The target is a cystatin domain-containing protein from Hibiscus syriacus.

Target sequence: MAKAELTIIALSMLAMLFTAVNGQAAGGITAIDAKTSKEAEELGRFAVEEYNKKGNQLQFEQVVQAAQQDTNYFLRIEASDKGEKKTFNTVVQVQSGKKEMLSFT

Starting antibody Fv, numbered sequentially along each chain: VH: EVKLVESGGGLVKPGGSLKLSCTASGITLSDFTVSWVRQIPEKRLEWVASINKDGNTDYPDSVKGRFTISRDNVRNILYLQMSSLRSEDTALYYCARGVAFQYWGQGTLVTVSS VL: DIVMTQAAFSNPVTLGTSASISCRSTKSLLHLEGFNSLYWYLQKPGQSPQLLIYQNSIRASGVPDRFSSSGSGTDFTLRISRVEAEDVGVYYCAQTLQLPFTFGGGTKLEIK

Predicted complex (target, then binder):
Amino acid sequence: MAKAELTIIALSMLAMLFTAVNGQAAGGITAIDAKTSKEAEELGRFAVEEYNKKGNQLQFEQVVQAAQQDTNYFLRIEASDKGEKKTFNTVVQVQSGKKEMLSFT
Amino acid sequence: EVKLVESGGGLVKPGGSLKLSCTASGITLSDFTVSWVRQIPEKRLEWVASINKDGNTDYPDSVKGRFTISRDNVRNILYLQMSSLRSEDTALYYCARGVAFQYWGQGTLVTVSS
Amino acid sequence: DIVMTQAAFSNPVTLGTSASISCRSTKSLLHLEGFNSLYWYLQKPGQSPQLLIYQNSIRASGVPDRFSSSGSGTDFTLRISRVEAEDVGVYYCAQTLQLPFTFGGGTKLEIK
């Protein structure tokens, strides 16, 4: 658990560094600062709300890591399930102001 | 309904030029990354150009300096200006929306031959 | 450049059985934990490619659930359960992790 999380974090940091070096290339992946982006927080809350509509009771905590490619936002989020903090991955698509959760795992 | 229609393909001699168009309906091209992808029939697909919503463009080395992607946001048309054409540029040229190439047109055939 | 490799033909399958199509990349396509920048397309005879699977995990709208995907990093598999005649065509994988964006050579699905 802790070792897997550290490995995942290291891979995510490497991917974000690679994205930053490549800049704003057409169609490239752009890192988002999860701690300061209000948009990432809004999308993370949206994803938890959508997941809860399927019979779950998660409480959104924060976005841990985020990236964007074109209209897709890739978010790693923390949420509490009956008081226990868990980490989830979600993809949210934003097109012309409309949001759609494509996956939540 | 999203619809992409390519046009402007044809026969051209090596060293020549050709401008392809992609007319879009059901979407606004300036809201998305849009791309040109080419295919020799029953052969490999090759990405050849993209333009994002901010107007940034990218190309593979095989066409860089010879092809220019552009977009007319008023008429909702994507273009590919091709110059210094070579026989290996012979292909069916598709326009496609998004980095996932989610929607494709039917393609327009470009033949570069003596 | 990231090279995407596919076998040119699948093992022939009987209608109603399962098929698997493999795709391999020369570099890991993982860009965040659980996120691979890998896409699957089907090109039916005489048609343009159509998107089947986003990020090796999400079926595109209208794609039946008999299409599924697995794998991560450099090895990816598309599985088609209960193969139907309309599934005939060439299946491509593609990566959009880094420029230039690249496609596999395609795998032709064959029916016995």
């Amino acid at each position: 658990m802790a070792k897997a999380e550290l490995t995942i974090i290291a891979l995510s940091m490497l991917a974000m560094l690679f994205t930053a070096v490549n800049g704003q290339a057409a169609g490239g992946i752009t890192a988002i600062d999860a701690k300061t982006s209000k948009e990432a927080e809004e999308l993370g809350r949206f994803a938890v709300e959508e997941y809860n509509k399927k019979g779950n009771q998660l409480q959104f905590e924060q976005v841990v890591q985020a990236a964007q490619q074109d209209t897709n936002y890739f978010l790693r989020i923390e949420a509490s399930d009956k008081g226990e903090k868990k980490t989830f991955n979600t993809v949210v698509q934003v097109q012309s102001g409309k949001k759609e959760m494509l996956s939540f795992t | 309904e999203v619809k992409l229609v390519e046009s402007g393909g044809g026969l051209v001699k090596p060293g020549g030029s050709l401008k392809l168009s992609c007319t879009a309906s059901g979407i606004t091209l300036s809201d998305f990354t849009v791309s040109w992808v080419r295919q020799i029939p029953e052969k490999r697909l090759e990405w050849v150009a993209s333009i994002n919503k901010d107007g940034n463009t990218d190309y593979p080395d095989s066409v860089k300096g010879r092809f220019t992607i552009s977009r007319d946001n008023v008429r909702n048309i994507l273009y590919l200006q091709m110059s210094s054409l070579r026989s290996e540029d012979t292909a069916l040229y598709y326009c496609a929306r998004g980095v996932a190439f989610q929607y494709w047109g039917q393609g327009t055939l470009v033949t570069v031959s003596s | 450049d990231i090279v995407m490799t596919q076998a040119a033909f699948s093992n022939p399958v009987t209608l109603g059985t399962s098929a698997s199509i493999s795709c391999r990349s020369t570099k890991s396509l993982l860009h965040l934990e659980g996120f691979n920048s890998l896409y699957w397309y089907l090109q039916k005879p005489g048609q343009s490619p159509q998107l089947l699977i986003y990020q090796n995990s999400i079926r595109a709208s209208g794609v039946p659930d008999r299409f599924s995907s697995s794998g991560s990093g450099t090895d990816f598999t598309l599985r088609i359960s209960r193969v139907e005649a309309e599934d005939v065509g060439v299946y491509y994988c593609a990566q959009t992790l880094q420029l230039p964006f690249t496609f596999g050579g395609g795998t032709k699905l064959e029916i016995k």

All structures and binding outcomes here are computed predictions, and none has been measured.

## Round 1: VH N52K and VL G34W

Combining VH N52K with VL G34W is predicted to be harmful. In CDR-L1, Gly34 only grazes the target's Asn89, whereas tryptophan reaches Gln65, Phe74 and Arg76. But the antibody shifts position and CDR-H2 loses its hold: Lys52 gives up the asparagine's contact with target Ala26, and VH Asn56 and Asp58 lose hydrogen bonds to the target backbone. That loss may outweigh the tryptophan's gains, though either change could cause it.

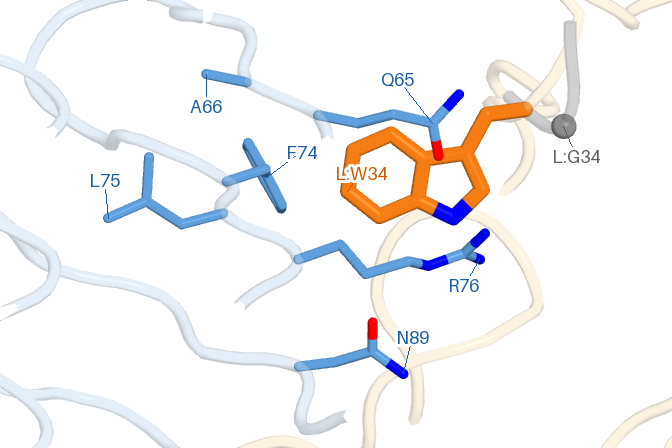
VL G34W near target Gln65, Phe74 and Arg76, with the old binder overlaid on the new pose (old side chain gray, new orange, target blue). Only one of the repeated predictions is pictured each time, with dashes for its possible hydrogen bonds; the text goes by what most predictions agree on, which may be fewer bonds.

## Round 2: VL L99V

VL L99V is predicted to be harmless, but brings no advantage. This CDR-L3 leucine merely brushes the target's Ala25 and Ala26, and the shorter valine makes no lasting contact. VL Thr96 adds a hydrogen bond to target Gln69. Position 99 seems to contribute little, and the parent sequence stays.

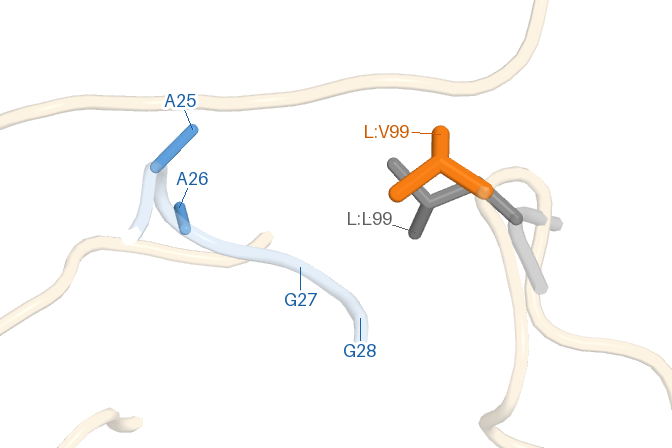
VL L99V beside target Ala25, Ala26 and Gly27.

## Round 3: VH T57M, VH D58Y and VL F35I

Together, VH T57M, VH D58Y and VL F35I are predicted to be harmful. The variant has no reliable placement on the target, so only the old contacts offer clues. VH Thr57 hardly meets the target, but Asp58 hydrogen-bonds to the backbone of its Ala26. VL Phe35, in CDR-L1, lies across the target's strands at Phe74, Leu75, Asn89, Thr90 and Val91. Isoleucine is also hydrophobic, but may be a poor substitute for a broad, flat ring.

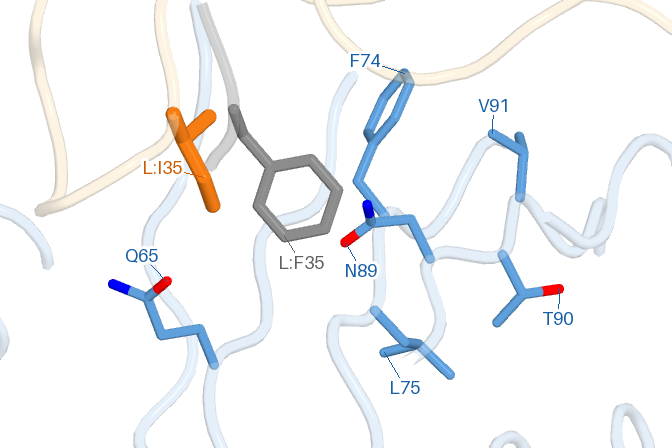
VL F35I with target Phe74, Leu75, Asn89, Thr90 and Val91.

## Round 4: VL F35D and VL F101L

The pairing of VL F35D and VL F101L is predicted to be very harmful. Again, the binding position is uncertain. Aspartate would bring a charge to the largely nonpolar patch that Phe35 covers, where shedding water is costly. CDR-L3 also loses the Phe101 ring that rests on target Gly27, so both changes are suspects.

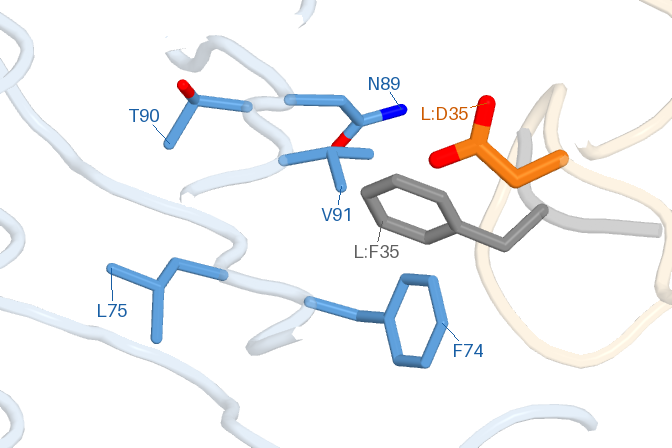
VL F35D overlaid on the parent's pose, near target Phe74, Leu75 and Val91.

## Round 5: VH T33V and VL L32M

VH T33V with VL L32M is predicted to be helpful. In CDR-H1, valine gives up threonine's side-chain hydrogen bond to target Asp70, but keeps the backbone one and settles against Gly27 and Asp70. VH Val99 gains its own backbone hydrogen bond to Asp70.

In CDR-L1, Leu32 touches the target's Ala66, Ala67 and Phe74. The longer, more flexible methionine leaves Ala67 and extends to Gln65, Leu75 and Arg76. Better packing at either site could explain the gain, and both changes enter the parent sequence.

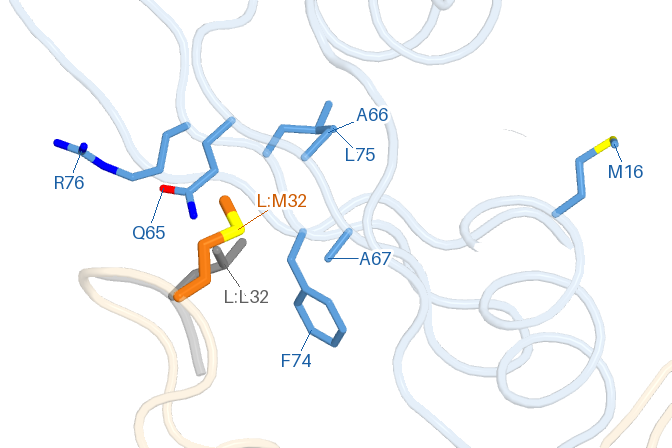
VL L32M among target Gln65, Ala66, Phe74, Leu75 and Arg76.

## Round 6: VH S50K, VH I51F and VH G98T

This round introduces VH S50K, I51F and G98T, a set predicted to be harmful. Positions 50 and 51 in CDR-H2 only skim target Ala26, as position 98 in CDR-H3 does Asp70, and the larger replacements get no better grip. VH Arg97 gains a salt bridge to Asp70, but Val33 loses its backbone bond there, and VH Phe32 leaves target Thr71 and Gln95. The added bulk may be displacing CDR-H1.

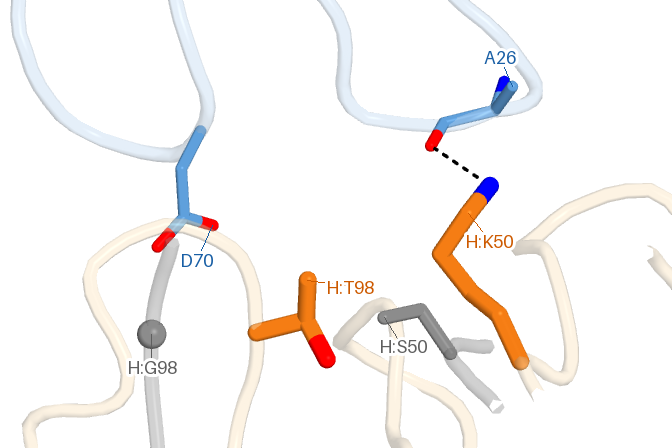
VH S50K and G98T with target Ala26 and Asp70.

## Round 7: VH F32Y and VL L99A

Making VH F32Y alongside VL L99A is predicted to be harmless. Tyrosine preserves the CDR-H1 ring's contact with target Thr71 and Gln95 and adds a hydrogen bond to Gln95. VL Ala99 just brushes Ala25, while VH Asp58 loses its bond to the Ala26 backbone. With no net gain, neither change is kept.

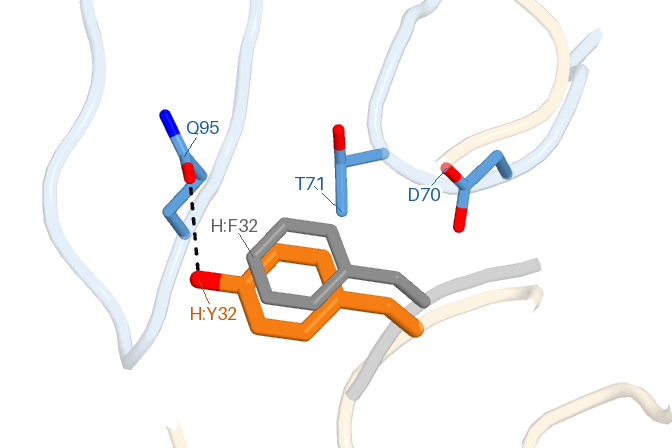
VH F32Y next to target Asp70, Thr71 and Gln95.

## Round 8: VH F32Y

On its own, VH F32Y is also predicted to be harmless, with no real benefit. The ring again sits against target Thr71 and Gln95 and hydrogen-bonds to Gln95. Such a bond may simply replace one that both partners could make with water. The parent sequence keeps phenylalanine.

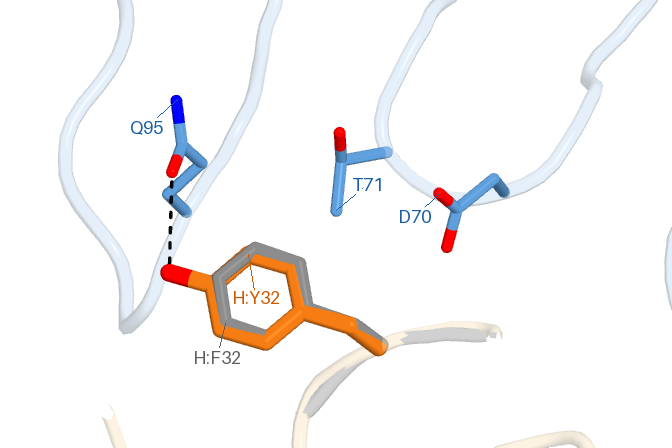
VH F32Y as a single change, with target Thr71 and Gln95.

## Round 9: VH F32Y, VH D58G and VL F35R

When VH F32Y is joined by VH D58G and VL F35R, the result is predicted to be severely harmful. No dependable pose emerges. Since F32Y is tolerated alone, suspicion falls on the others. Glycine removes the side chain that holds the target's Ala26 backbone, and arginine puts a flexible, charged group where a ring meets target Phe74 and Val91.

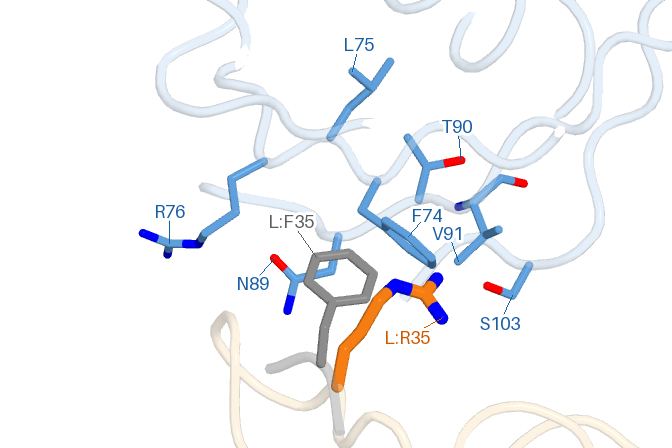
VL F35R overlaid on the parent's pose, near target Phe74, Arg76 and Val91.

## Round 10: VL S37Y

VL S37Y is predicted to be helpful. The small CDR-L1 serine scarcely reaches target Ile29 and Gln69, while tyrosine presses against both and against Phe74. Its neighbors give way: VL His31 leaves Ile29 and Phe74, and VL Met32 leaves Phe74. One broad ring apparently fills this space better than they do. Tyr37 joins the parent sequence.

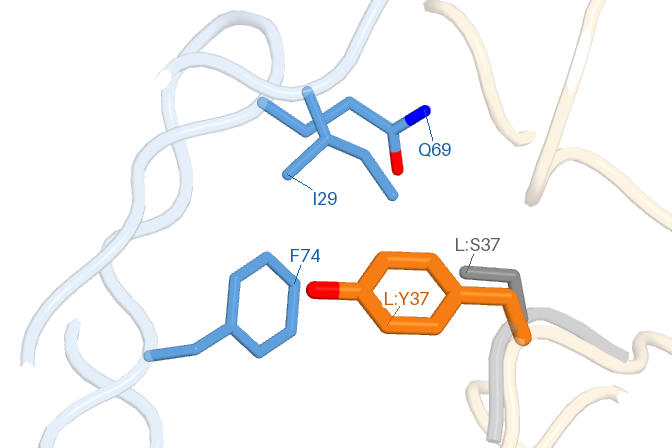
VL S37Y with target Ile29, Gln69 and Phe74.

## Round 11: VH F32L, VL T96S and VL F101Y

The combination of VH F32L, VL T96S and VL F101Y is predicted to be helpful. VH Leu32 keeps contact with target Gln95 but releases Thr71. In CDR-L3, Ser96 retains the backbone hydrogen bond to target Gln69 and adds a side-chain one, while Tyr101 hydrogen-bonds to the backbone of Gly27, which phenylalanine only rests against.

VH Val99 lets go of target Asp70, and VH Arg97 now forms a salt bridge with it and a hydrogen bond to Thr71. The smaller leucine may make room for this, but the changes cannot be credited separately. All three carry forward.

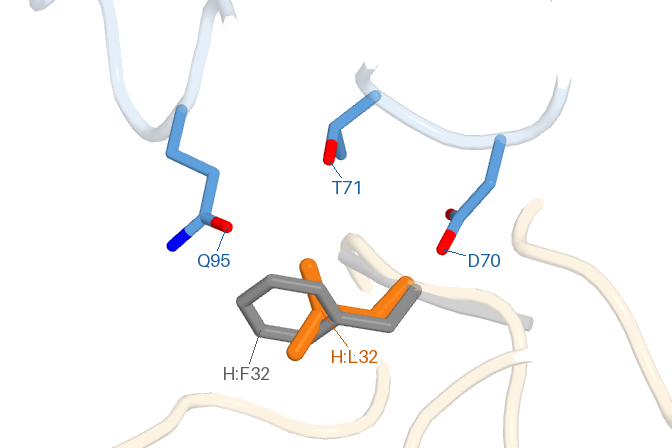
VH F32L beside target Asp70, Thr71 and Gln95.

## Round 12: VH L32I and VL Y39Q

Next come VH L32I and VL Y39Q, which together are predicted to be helpful. Isoleucine trades leucine's packing against target Gln95 for glancing contact with Asp70, Thr71 and Gln95. In CDR-L1, Gln39 drops the tyrosine's faint contact with target Gln69, and VL Ser96 loses its side-chain bond to that residue. These contacts do not explain the improvement. Both changes pass into the parent sequence.

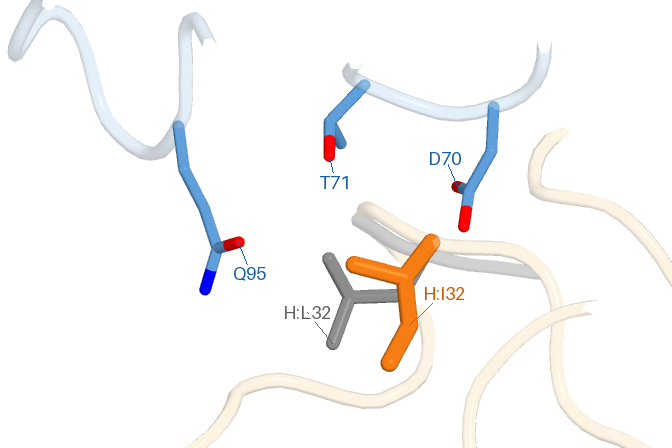
VH L32I near target Asp70, Thr71 and Gln95.

## Round 13: VL F35N

VL F35N is predicted to be very harmful. Of the patch covered by phenylalanine, asparagine keeps only target Phe74, losing Leu75, Asn89, Thr90 and Val91. VL Met32 also comes away from target Gln65, Ala66 and Ala67, and new contacts from VL His31 and Glu33 do not compensate. This isolated change suggests that the ring anchors CDR-L1, consistent with the setbacks when isoleucine, aspartate or arginine replaces it alongside other changes.

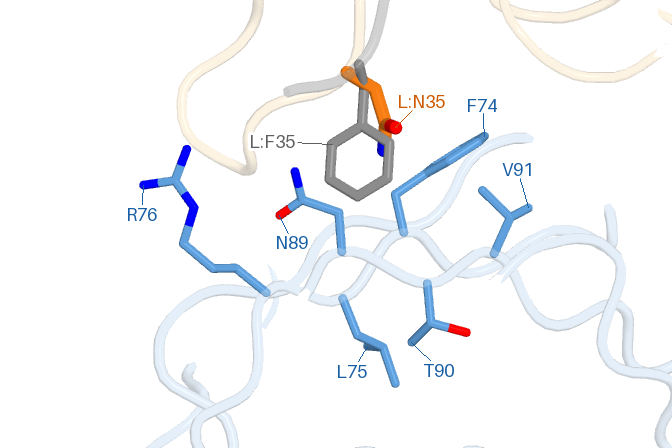
VL F35N facing target Phe74, Leu75, Asn89, Thr90 and Val91.

## Round 14: VH I32Y and VL Y37I

VH I32Y paired with VL Y37I is predicted to be harmful. VH Tyr32 lies against target Thr71 and Gln95 and hydrogen-bonds to Gln95, but VH Arg97 loses its links to Asp70 and Thr71. VL Ile37 keeps target Ile29 and Phe74 without reaching Gln69. VH Asn52 also loses a hydrogen bond to the Ala26 backbone. Crowding of Arg97, thinner packing at VL 37, or both could be responsible.

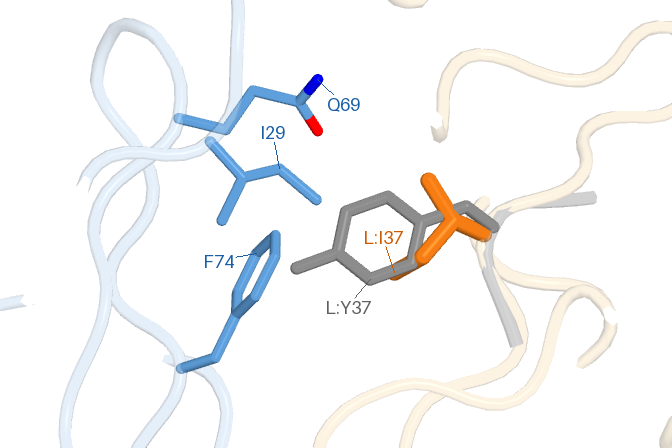
VL Y37I with target Ile29, Gln69 and Phe74.

## Round 15: VH L29V, VH I32Y and VL Y37I

With VH L29V added, VH I32Y and VL Y37I are again predicted to be harmful. Neither leucine nor valine at this CDR-H1 position holds the target. VH Tyr32 meets target Thr71 and Gln95, now without the hydrogen bond, and VL Ile37 still misses Gln69. VH Arg97 loses its bond to Thr71, and VH Asn52 its bond to Ala26. The shared changes are the likely cause, and the parent sequence stands.

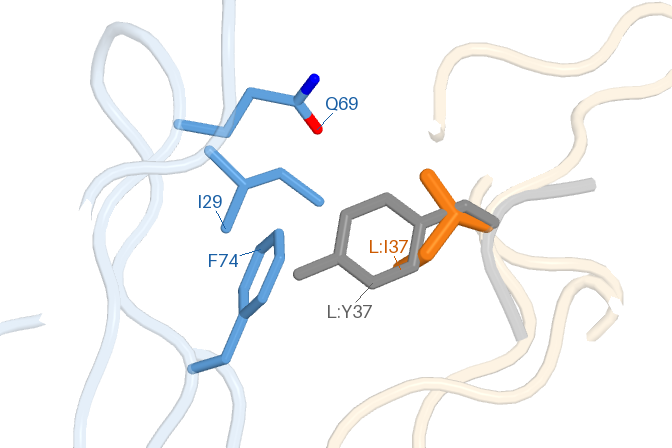
VL Y37I in this three-change variant, beside target Ile29, Gln69 and Phe74.

## The resulting design

The best design comes from round 12 and carries VH F32I and T33V with VL L32M, S37Y, Y39Q, T96S and F101Y. It is predicted to bind far better than the starting antibody, with a confidently modelled interface.

Final sequence: VH: EVKLVESGGGLVKPGGSLKLSCTASGITLSDIVVSWVRQIPEKRLEWVASINKDGNTDYPDSVKGRFTISRDNVRNILYLQMSSLRSEDTALYYCARGVAFQYWGQGTLVTVSS VL: DIVMTQAAFSNPVTLGTSASISCRSTKSLLHMEGFNYLQWYLQKPGQSPQLLIYQNSIRASGVPDRFSSSGSGTDFTLRISRVEAEDVGVYYCAQSLQLPYTFGGGTKLEIK

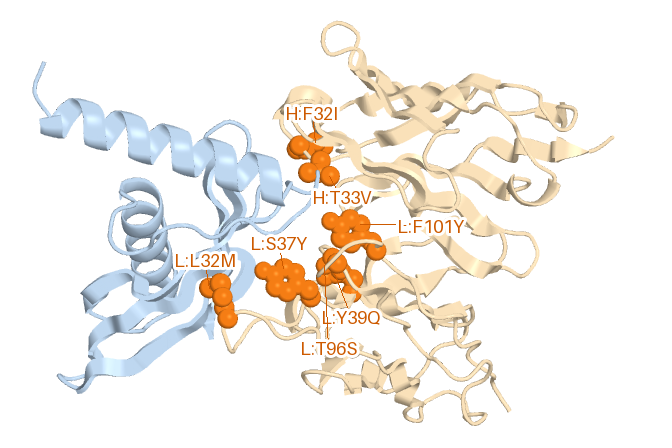
The final complex, with the target pale blue, the binder pale orange and side chains that differ from the start as orange spheres.

## What this target wants

Above all, the predictions favor aromatic packing on the strands around target Phe74. Keep phenylalanine at VL 35 and avoid small polar or charged replacements. Tyrosine at VL 37 spans target Ile29, Gln69 and Phe74. Around these rings, the favored design uses hydrophobic VL Met32 and Ile58, the latter against target Val91 and Leu102, while VL Glu33 pairs with target Arg76.

At the target's loops, the predictions favor close packing and well-placed polar groups. VH Asn52 and Asp58 hydrogen-bond to the Ala26 backbone, VL Tyr101 to the Gly27 backbone, and the VL Ser96 backbone to nearby Gln69. Target Asp70 takes a backbone bond from VH Val33 and a salt bridge from VH Arg97, alongside an aliphatic residue at VH 32.

VL 99 tolerates smaller side chains. Be wary of adding bulk in and around CDR-H2, and of chasing isolated hydrogen bonds, which do not by themselves guarantee better predicted binding.